The target is a YkgJ family cysteine cluster protein from a Nitrospinota bacterium.

Target sequence: MPGSKADSRKRSKPKKGKSNLRVWKTPEQRRLEREAPQVIPMYKTNRERHLDEIQRWMDENLPPPDTPEWEALCTGCGKCCYDKVWEGDRLLLLTSACPYLEVETNRCRVYPERFEIEPMCLPIGPEIIEMGGLPEDCPYVENFPGYRGPKVVDKSLDEM

The starting design is an 89-residue minibinder: RRRKLRELLRVQFRFMEILIRNPELPSDEFLRALKGGSSSIDSMKEVYKYMKEFVKELEEKGGPKGRRLAKELEDILKEFEKALKEAEQ

Folding the sequences together gives this model.
């Protein structure tokens, strides 16, 4: 369970400049801004607000990510290191594991480098919670209101 | 087949990681479309189509930041196209 045992600091998100109108806008958004009152510089996108809500829940309900208490939450179940594919707006959790997971021990054999070498390995943070990438019984999310985890299916990646 | 589908998933996640890291982009509809196509080689062809449409829209309507991100995403698109061709063999 590589992502759950590590420091779950957000990956290098461009937090600075969030909701900044000068960062990126469609031509239509720029036209609307010229025609609307100047309240848009404080406006966040719906997705930014959702991620902020998740982060706020984590701050209030979980230990800080760089602490022993954070690491202690992980049960070592290994589920988050199993293959996931999208089906509609939900992930499926497959029976085939990440190549780097030692299934007998549930340890990742490339733990220090996992986020650099495996793109499907995301640190525990608002993004993986938003996408529903953690199993519903994972201690990091089990008490998050309305959380939907991946749908467990009895198929390996080869069978898809 | 599993190795090739996993390679496509890895490239798809690299594409999505850029979207994840730039939450100010209006990407909700594209994220849903990308998710809709991920479970097979055939559905990955639809994902590729949506990736191309998103990059084009980002380049045309995204301003200077959008154009920079579109160039980064084009390299990922080339990798995805290559992985798709290899998976179809």

Binder helix 1 makes most of the contacts, running from target L157 and D158, past V85, W86 and M120, to E127 and M131. The following loop meets target W24, E48 and L51, while helices 2 and 3 touch lightly. All structures and changes in binding described here are computed, not measured. Each trial mutates the baseline, the best design so far.

## Trial 1: L5→K

L5→K is a large predicted gain for binding and becomes the baseline. Leucine in helix 1 only packs against target L157. Lysine keeps that contact and adds a hydrogen bond to the L157 backbone, so a long chain with a polar tip seems to suit this spot. The pose also shifts, and binder R6 gains a hydrogen bond to the backbone of target A97.

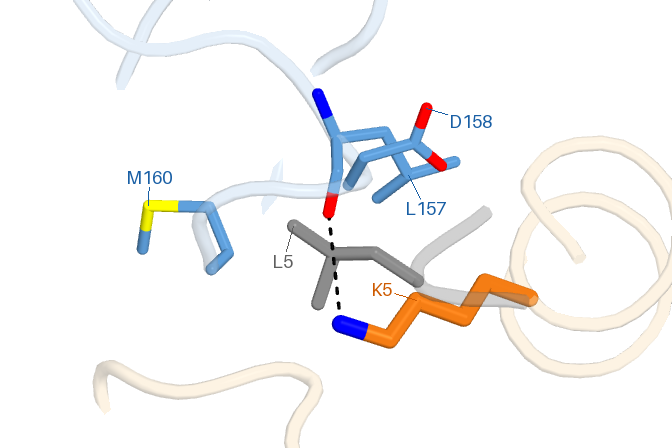
L5→K near target L157, D158 and M160, with the old side chain gray, the new one orange and target residues blue. Here and below, any dashes link polar atoms that lie close in one sampled model; the text follows the consensus of the predictions, so the two can differ.

## Trial 2: I20→L/K61→S

The model estimates that I20→L/K61→S boosts binding, and both mutations are kept. Leucine in helix 1 retains isoleucine's contacts with target E127 and M131 and adds E130, while binder M16 now reaches M131 too. Position 61 in helix 3 only grazes the target either way. Better packing at 20 is the likelier cause, though neither mutation is tested alone.

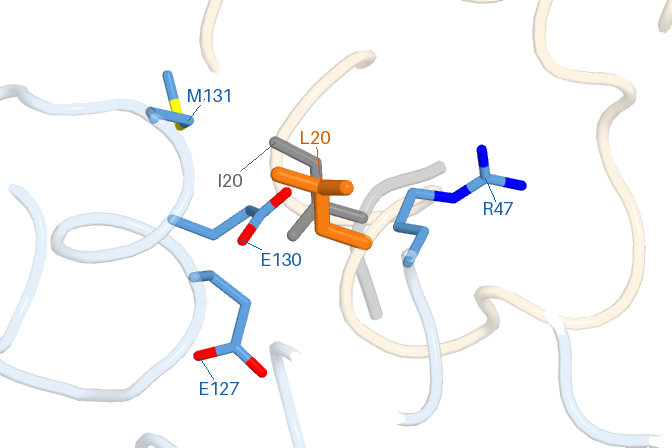
I20→L among target R47, E127, E130 and M131.

## Trial 3: L25→Y/S27→E

The L25→Y/S27→E variant is expected to lose affinity and is set aside. In the baseline, these loop residues pair backbone to backbone with target R22 and N20, respectively. Tyrosine instead rests on target W24, and glutamate on R22 and V23, in a shifted pose. The new packing apparently cannot replace the hydrogen bonds.

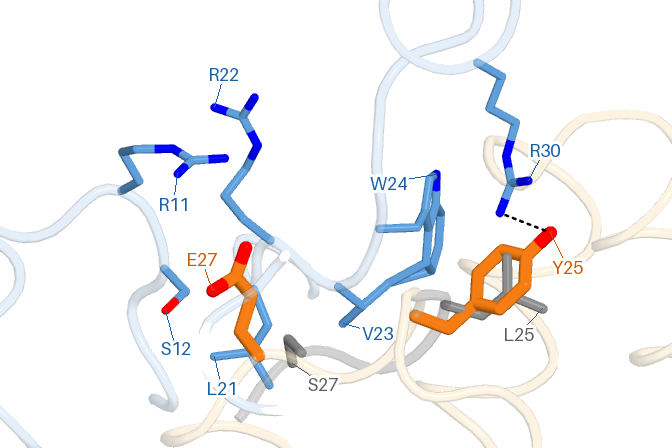
L25→Y/S27→E near target L21, R22, V23 and W24.

## Trial 4: E60→R

With E60→R, predicted binding gets worse, and the baseline stands. Neither side chain at this helix 3 position steadily touches the target, so local contacts do not explain the result. The charge reversal may act indirectly: the pose shifts and binder L25 and S27 lose their backbone pairing with the target.

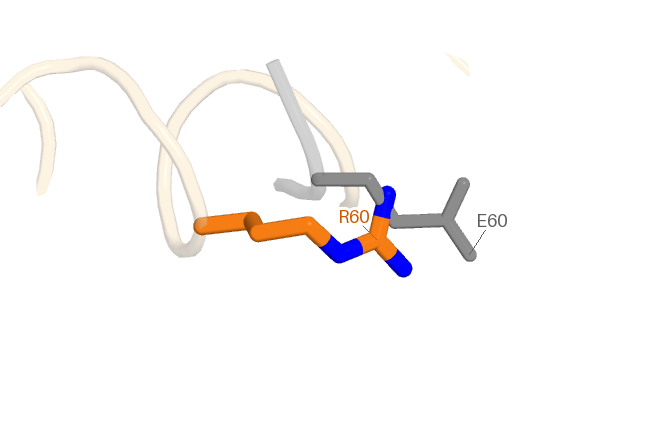
E60→R, with no target residue close enough to draw.

## Trial 5: A33→K

The A33→K variant is predicted to associate about as readily as the baseline and is not adopted. Alanine in helix 2 has no stable target contact, and lysine merely brushes target N20, consistent with a position outside the working interface.

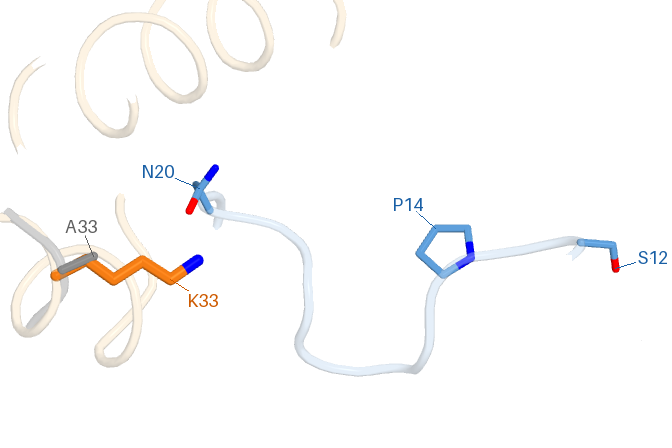
A33→K near target S12, P14 and N20.

## Trial 6: E24→L

The computed effect of E24→L on binding is strongly unfavorable, so glutamate stays. This loop residue sits near the like charge of target E48. Leucine removes that apparent repulsion but finds no lasting contact, and in the shifted pose binder M16 leaves target W86 and M131. Glutamate may help maintain the loop's shape, though its contacts alone do not explain the loss.

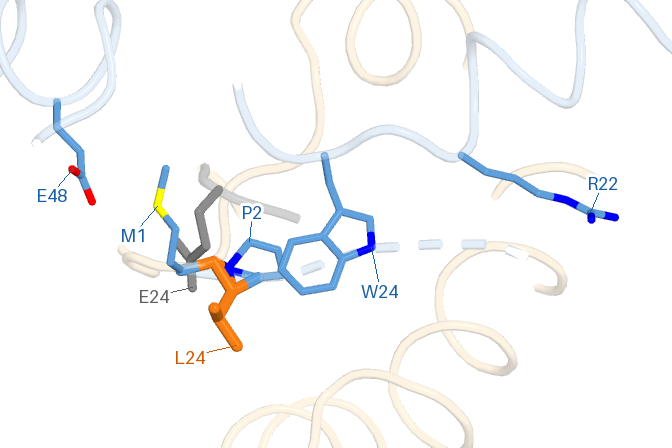
E24→L near target R22, W24 and E48.

## Trial 7: F13→M/G63→D

F13→M/G63→D is a predicted loss for binding and is dropped. Phenylalanine in helix 1 nestles among target K84, L91, M120 and M131. Methionine keeps only M120 of these, touching W86 and P119 instead. In a binder loop, aspartate replaces a contact-free glycine, meeting target W24 and forming a salt bridge with target R30. Losing the ring plausibly outweighs that gain, but the effects are not separated.

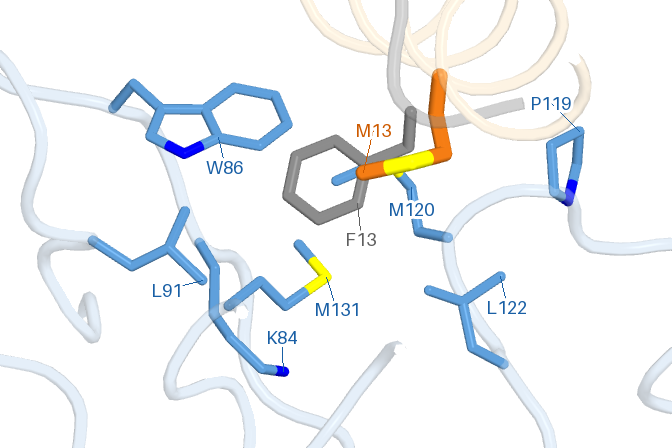
F13→M among target K84, W86, L91, P119, M120 and M131.

## Trial 8: F13→P

The model estimates that F13→P greatly diminishes binding, and it is discarded. The variant cannot be placed on the target with confidence, so its contacts are unknown. Proline removes the aromatic ring and lacks the backbone NH that a helix needs, so it probably harms both the packing and helix 1 itself.

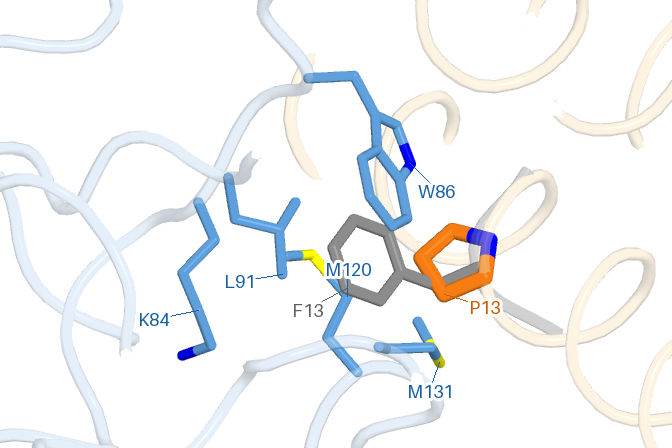
F13→P laid onto the baseline pose, near target K84, L91, M120 and M131.

## Trial 9: K35→R/E57→K

The K35→R/E57→K variant is expected to lose much affinity and is not kept. In helix 2, arginine preserves lysine's packing on target W86 but loses the salt bridge to target D89. In helix 3, E57 hydrogen-bonds to target S19 and the N20 backbone and packs on L21; lysine does none of this. The pose shifts, and either mutation could be responsible.

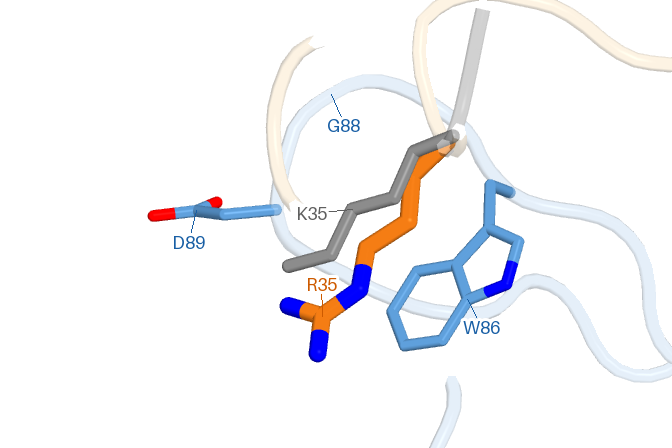
K35→R near target W86, G88 and D89.

## Trial 10: R6→K/E57→Q

With R6→K/E57→Q, predicted binding gets far worse, leaving the baseline unchanged. R6 in helix 1 forms a salt bridge with target D83 and lies against P99 and L157. Lysine keeps L157 but pairs with target D158 instead, and binder R2 loses its own bridge there. Glutamine at 57 trades the contacts with target S19 to L21 for W24. The pose moves, and both changes may contribute.

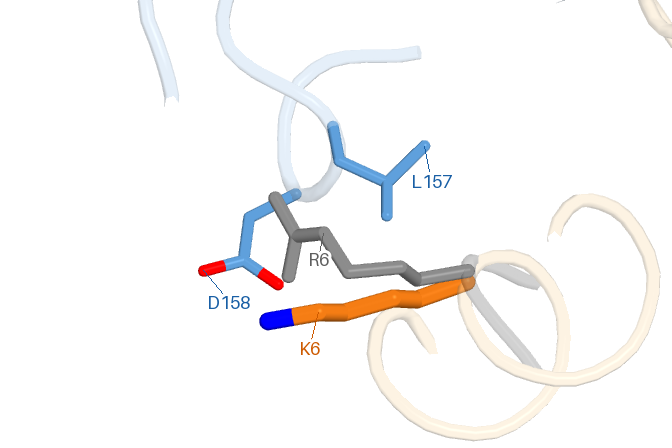
R6→K near target L157 and D158, with the old binder laid onto the new pose.

## Trial 11: R21→V/F30→L

The R21→V/F30→L variant is predicted to associate much less readily and is set aside. Valine at the end of helix 1 still touches target E127 and adds R11, but offers no positive charge to that acidic neighbor. Leucine in helix 2 loses phenylalanine's contact with target N20. The pose shifts, pulling binder F13 off target K84 and L91, which may explain the size of the loss.

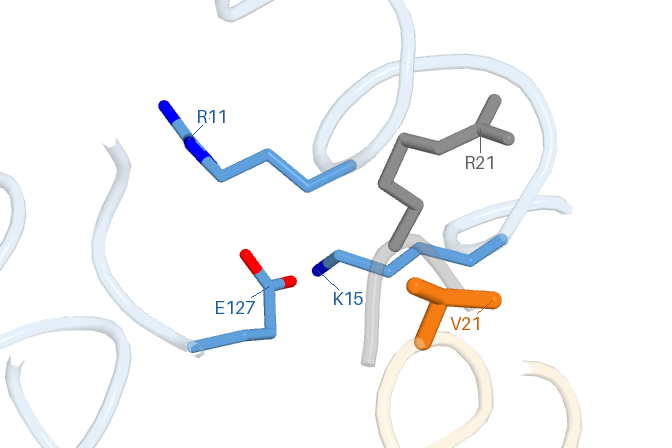
R21→V near target R11, K15 and E127.

## Trial 12: E17→Y/L31→Y

The computed effect of E17→Y/L31→Y is favorable, and the pair enters the baseline. Tyrosine at 17 in helix 1 keeps the packing on target L122 and E127 without placing a negative charge beside E127, which now forms a salt bridge with binder R21. In helix 2, Y31 rests on target R47 as leucine did. Charge relief is a plausible cause, though either tyrosine could contribute.

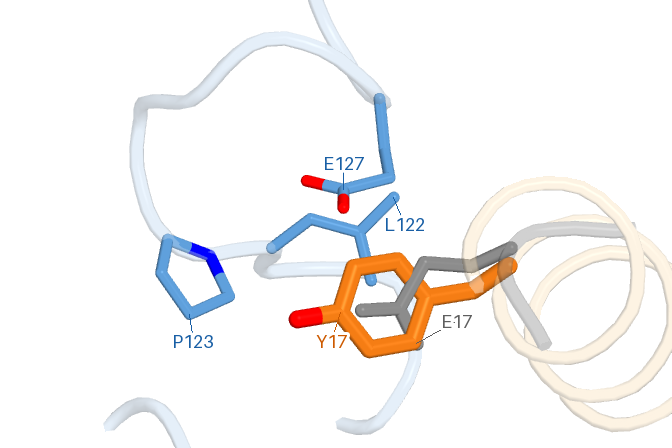
E17→Y near target L122, P123 and E127.

## Trial 13: R10→D

R10→D is a large predicted loss for binding, so arginine stays. From helix 1, R10 lies along target E118, P119 and M120 and forms a salt bridge with E118. Aspartate still touches P119 and M120 but faces E118 with a like charge. Turning attraction into repulsion probably drives both the loss and the accompanying shift in pose.

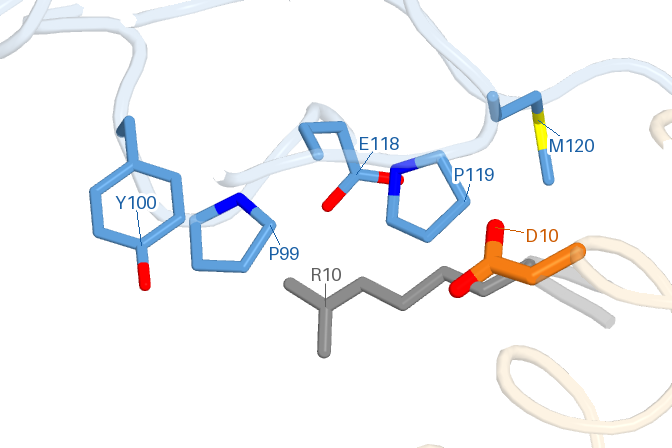
R10→D near target E118, P119 and M120.

## Trial 14: E57→D

The model estimates that E57→D leaves binding about the same, and E57 is retained. The shorter acid gives up target S19 but hydrogen-bonds to N20 and still packs on L21, while binder S27 picks up the S19 backbone. This rearrangement may compensate for the lost reach.

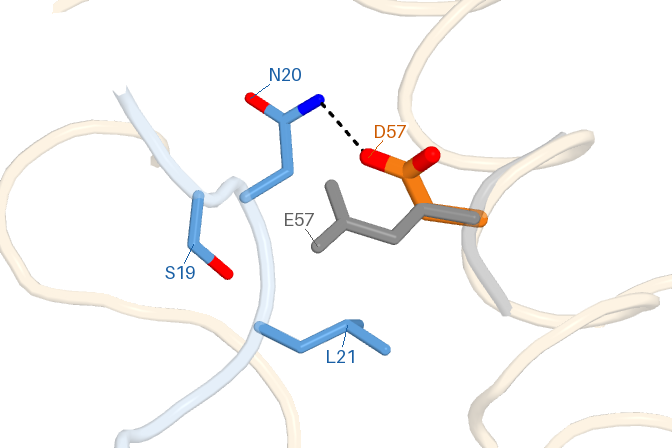
E57→D beside target S19, N20 and L21.

## Trial 15: Q12→N/L20→V

The Q12→N/L20→V variant is expected to lose a great deal of affinity and is dropped. Position 12 in helix 1 only skims target W86 with either residue. Valine keeps leucine's partners and adds target L51, but the pose shifts, binder M16 leaves target M131, and binder L25 and S27 lose their backbone pairing. The shorter, branched valine may seat the helix differently, although N12 could also matter.

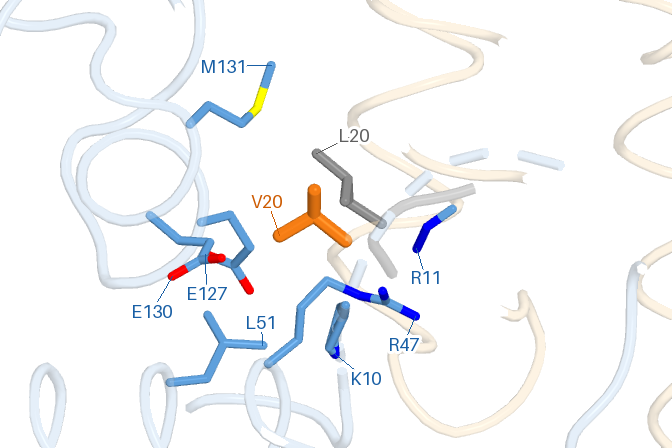
L20→V among target L51, E127, E130 and M131.

## Trial 16: L9→F/F30→V

With L9→F/F30→V, predicted binding gets worse, and neither mutation is kept. Phenylalanine at 9 in helix 1 holds target V85 and L157 but loses M120, perhaps fitting less well than leucine. Valine at 30 loses target N20, as leucine did earlier. Either loss could account for the outcome.

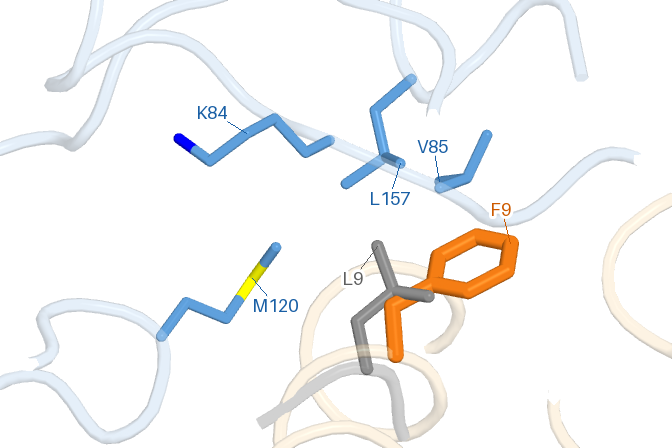
L9→F among target K84, V85, M120 and L157.

## The final design

The best design comes from trial 12 and carries L5→K/E17→Y/L20 in place of I20/L31→Y/K61→S. It is predicted to bind far better than the start, with a confidently modelled interface.

Final sequence: RRRKKRELLRVQFRFMYILLRNPELPSDEFYRALKGGSSSIDSMKEVYKYMKEFVKELEESGGPKGRRLAKELEDILKEFEKALKEAEQ

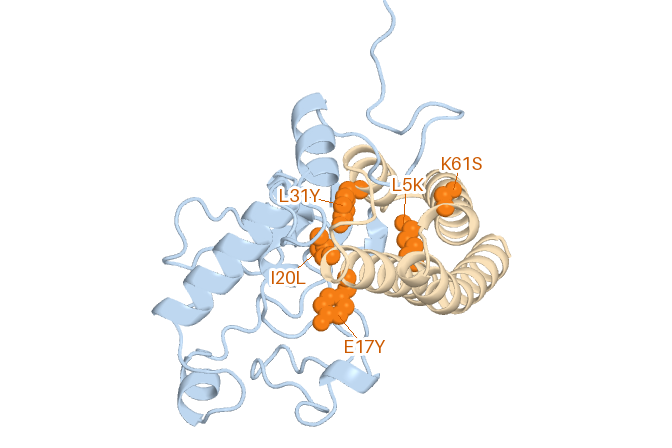
The final complex, with the target pale blue, the binder pale orange and side chains that differ from the start as orange spheres.

## What this target wants

The predictions favor a helix 1 that combines positive charge with a hydrophobic middle. Single mutations support lysine at 5, by target L157 and M160, and arginine at 10, against target E118. Binder R2, R6 and R21 pair with target D158, D83 and E127. The modelled hydrophobic core is binder L9, F13, M16 and L20, covering target V85, W86, L91, M120 and M131. Tyrosines at 17 and 31 are favored as a pair.

Beyond helix 1, the predictions favor keeping binder E24, the backbone pairing of L25 and S27, F30 against target N20, K35 by target D89, and either acid at 57, though much of this evidence comes from paired mutations. They argue against an acid at 10, proline at 13, leucine at 24 and arginine at 60, and less certainly against an acid at 17 or smaller residues at 20 and 30.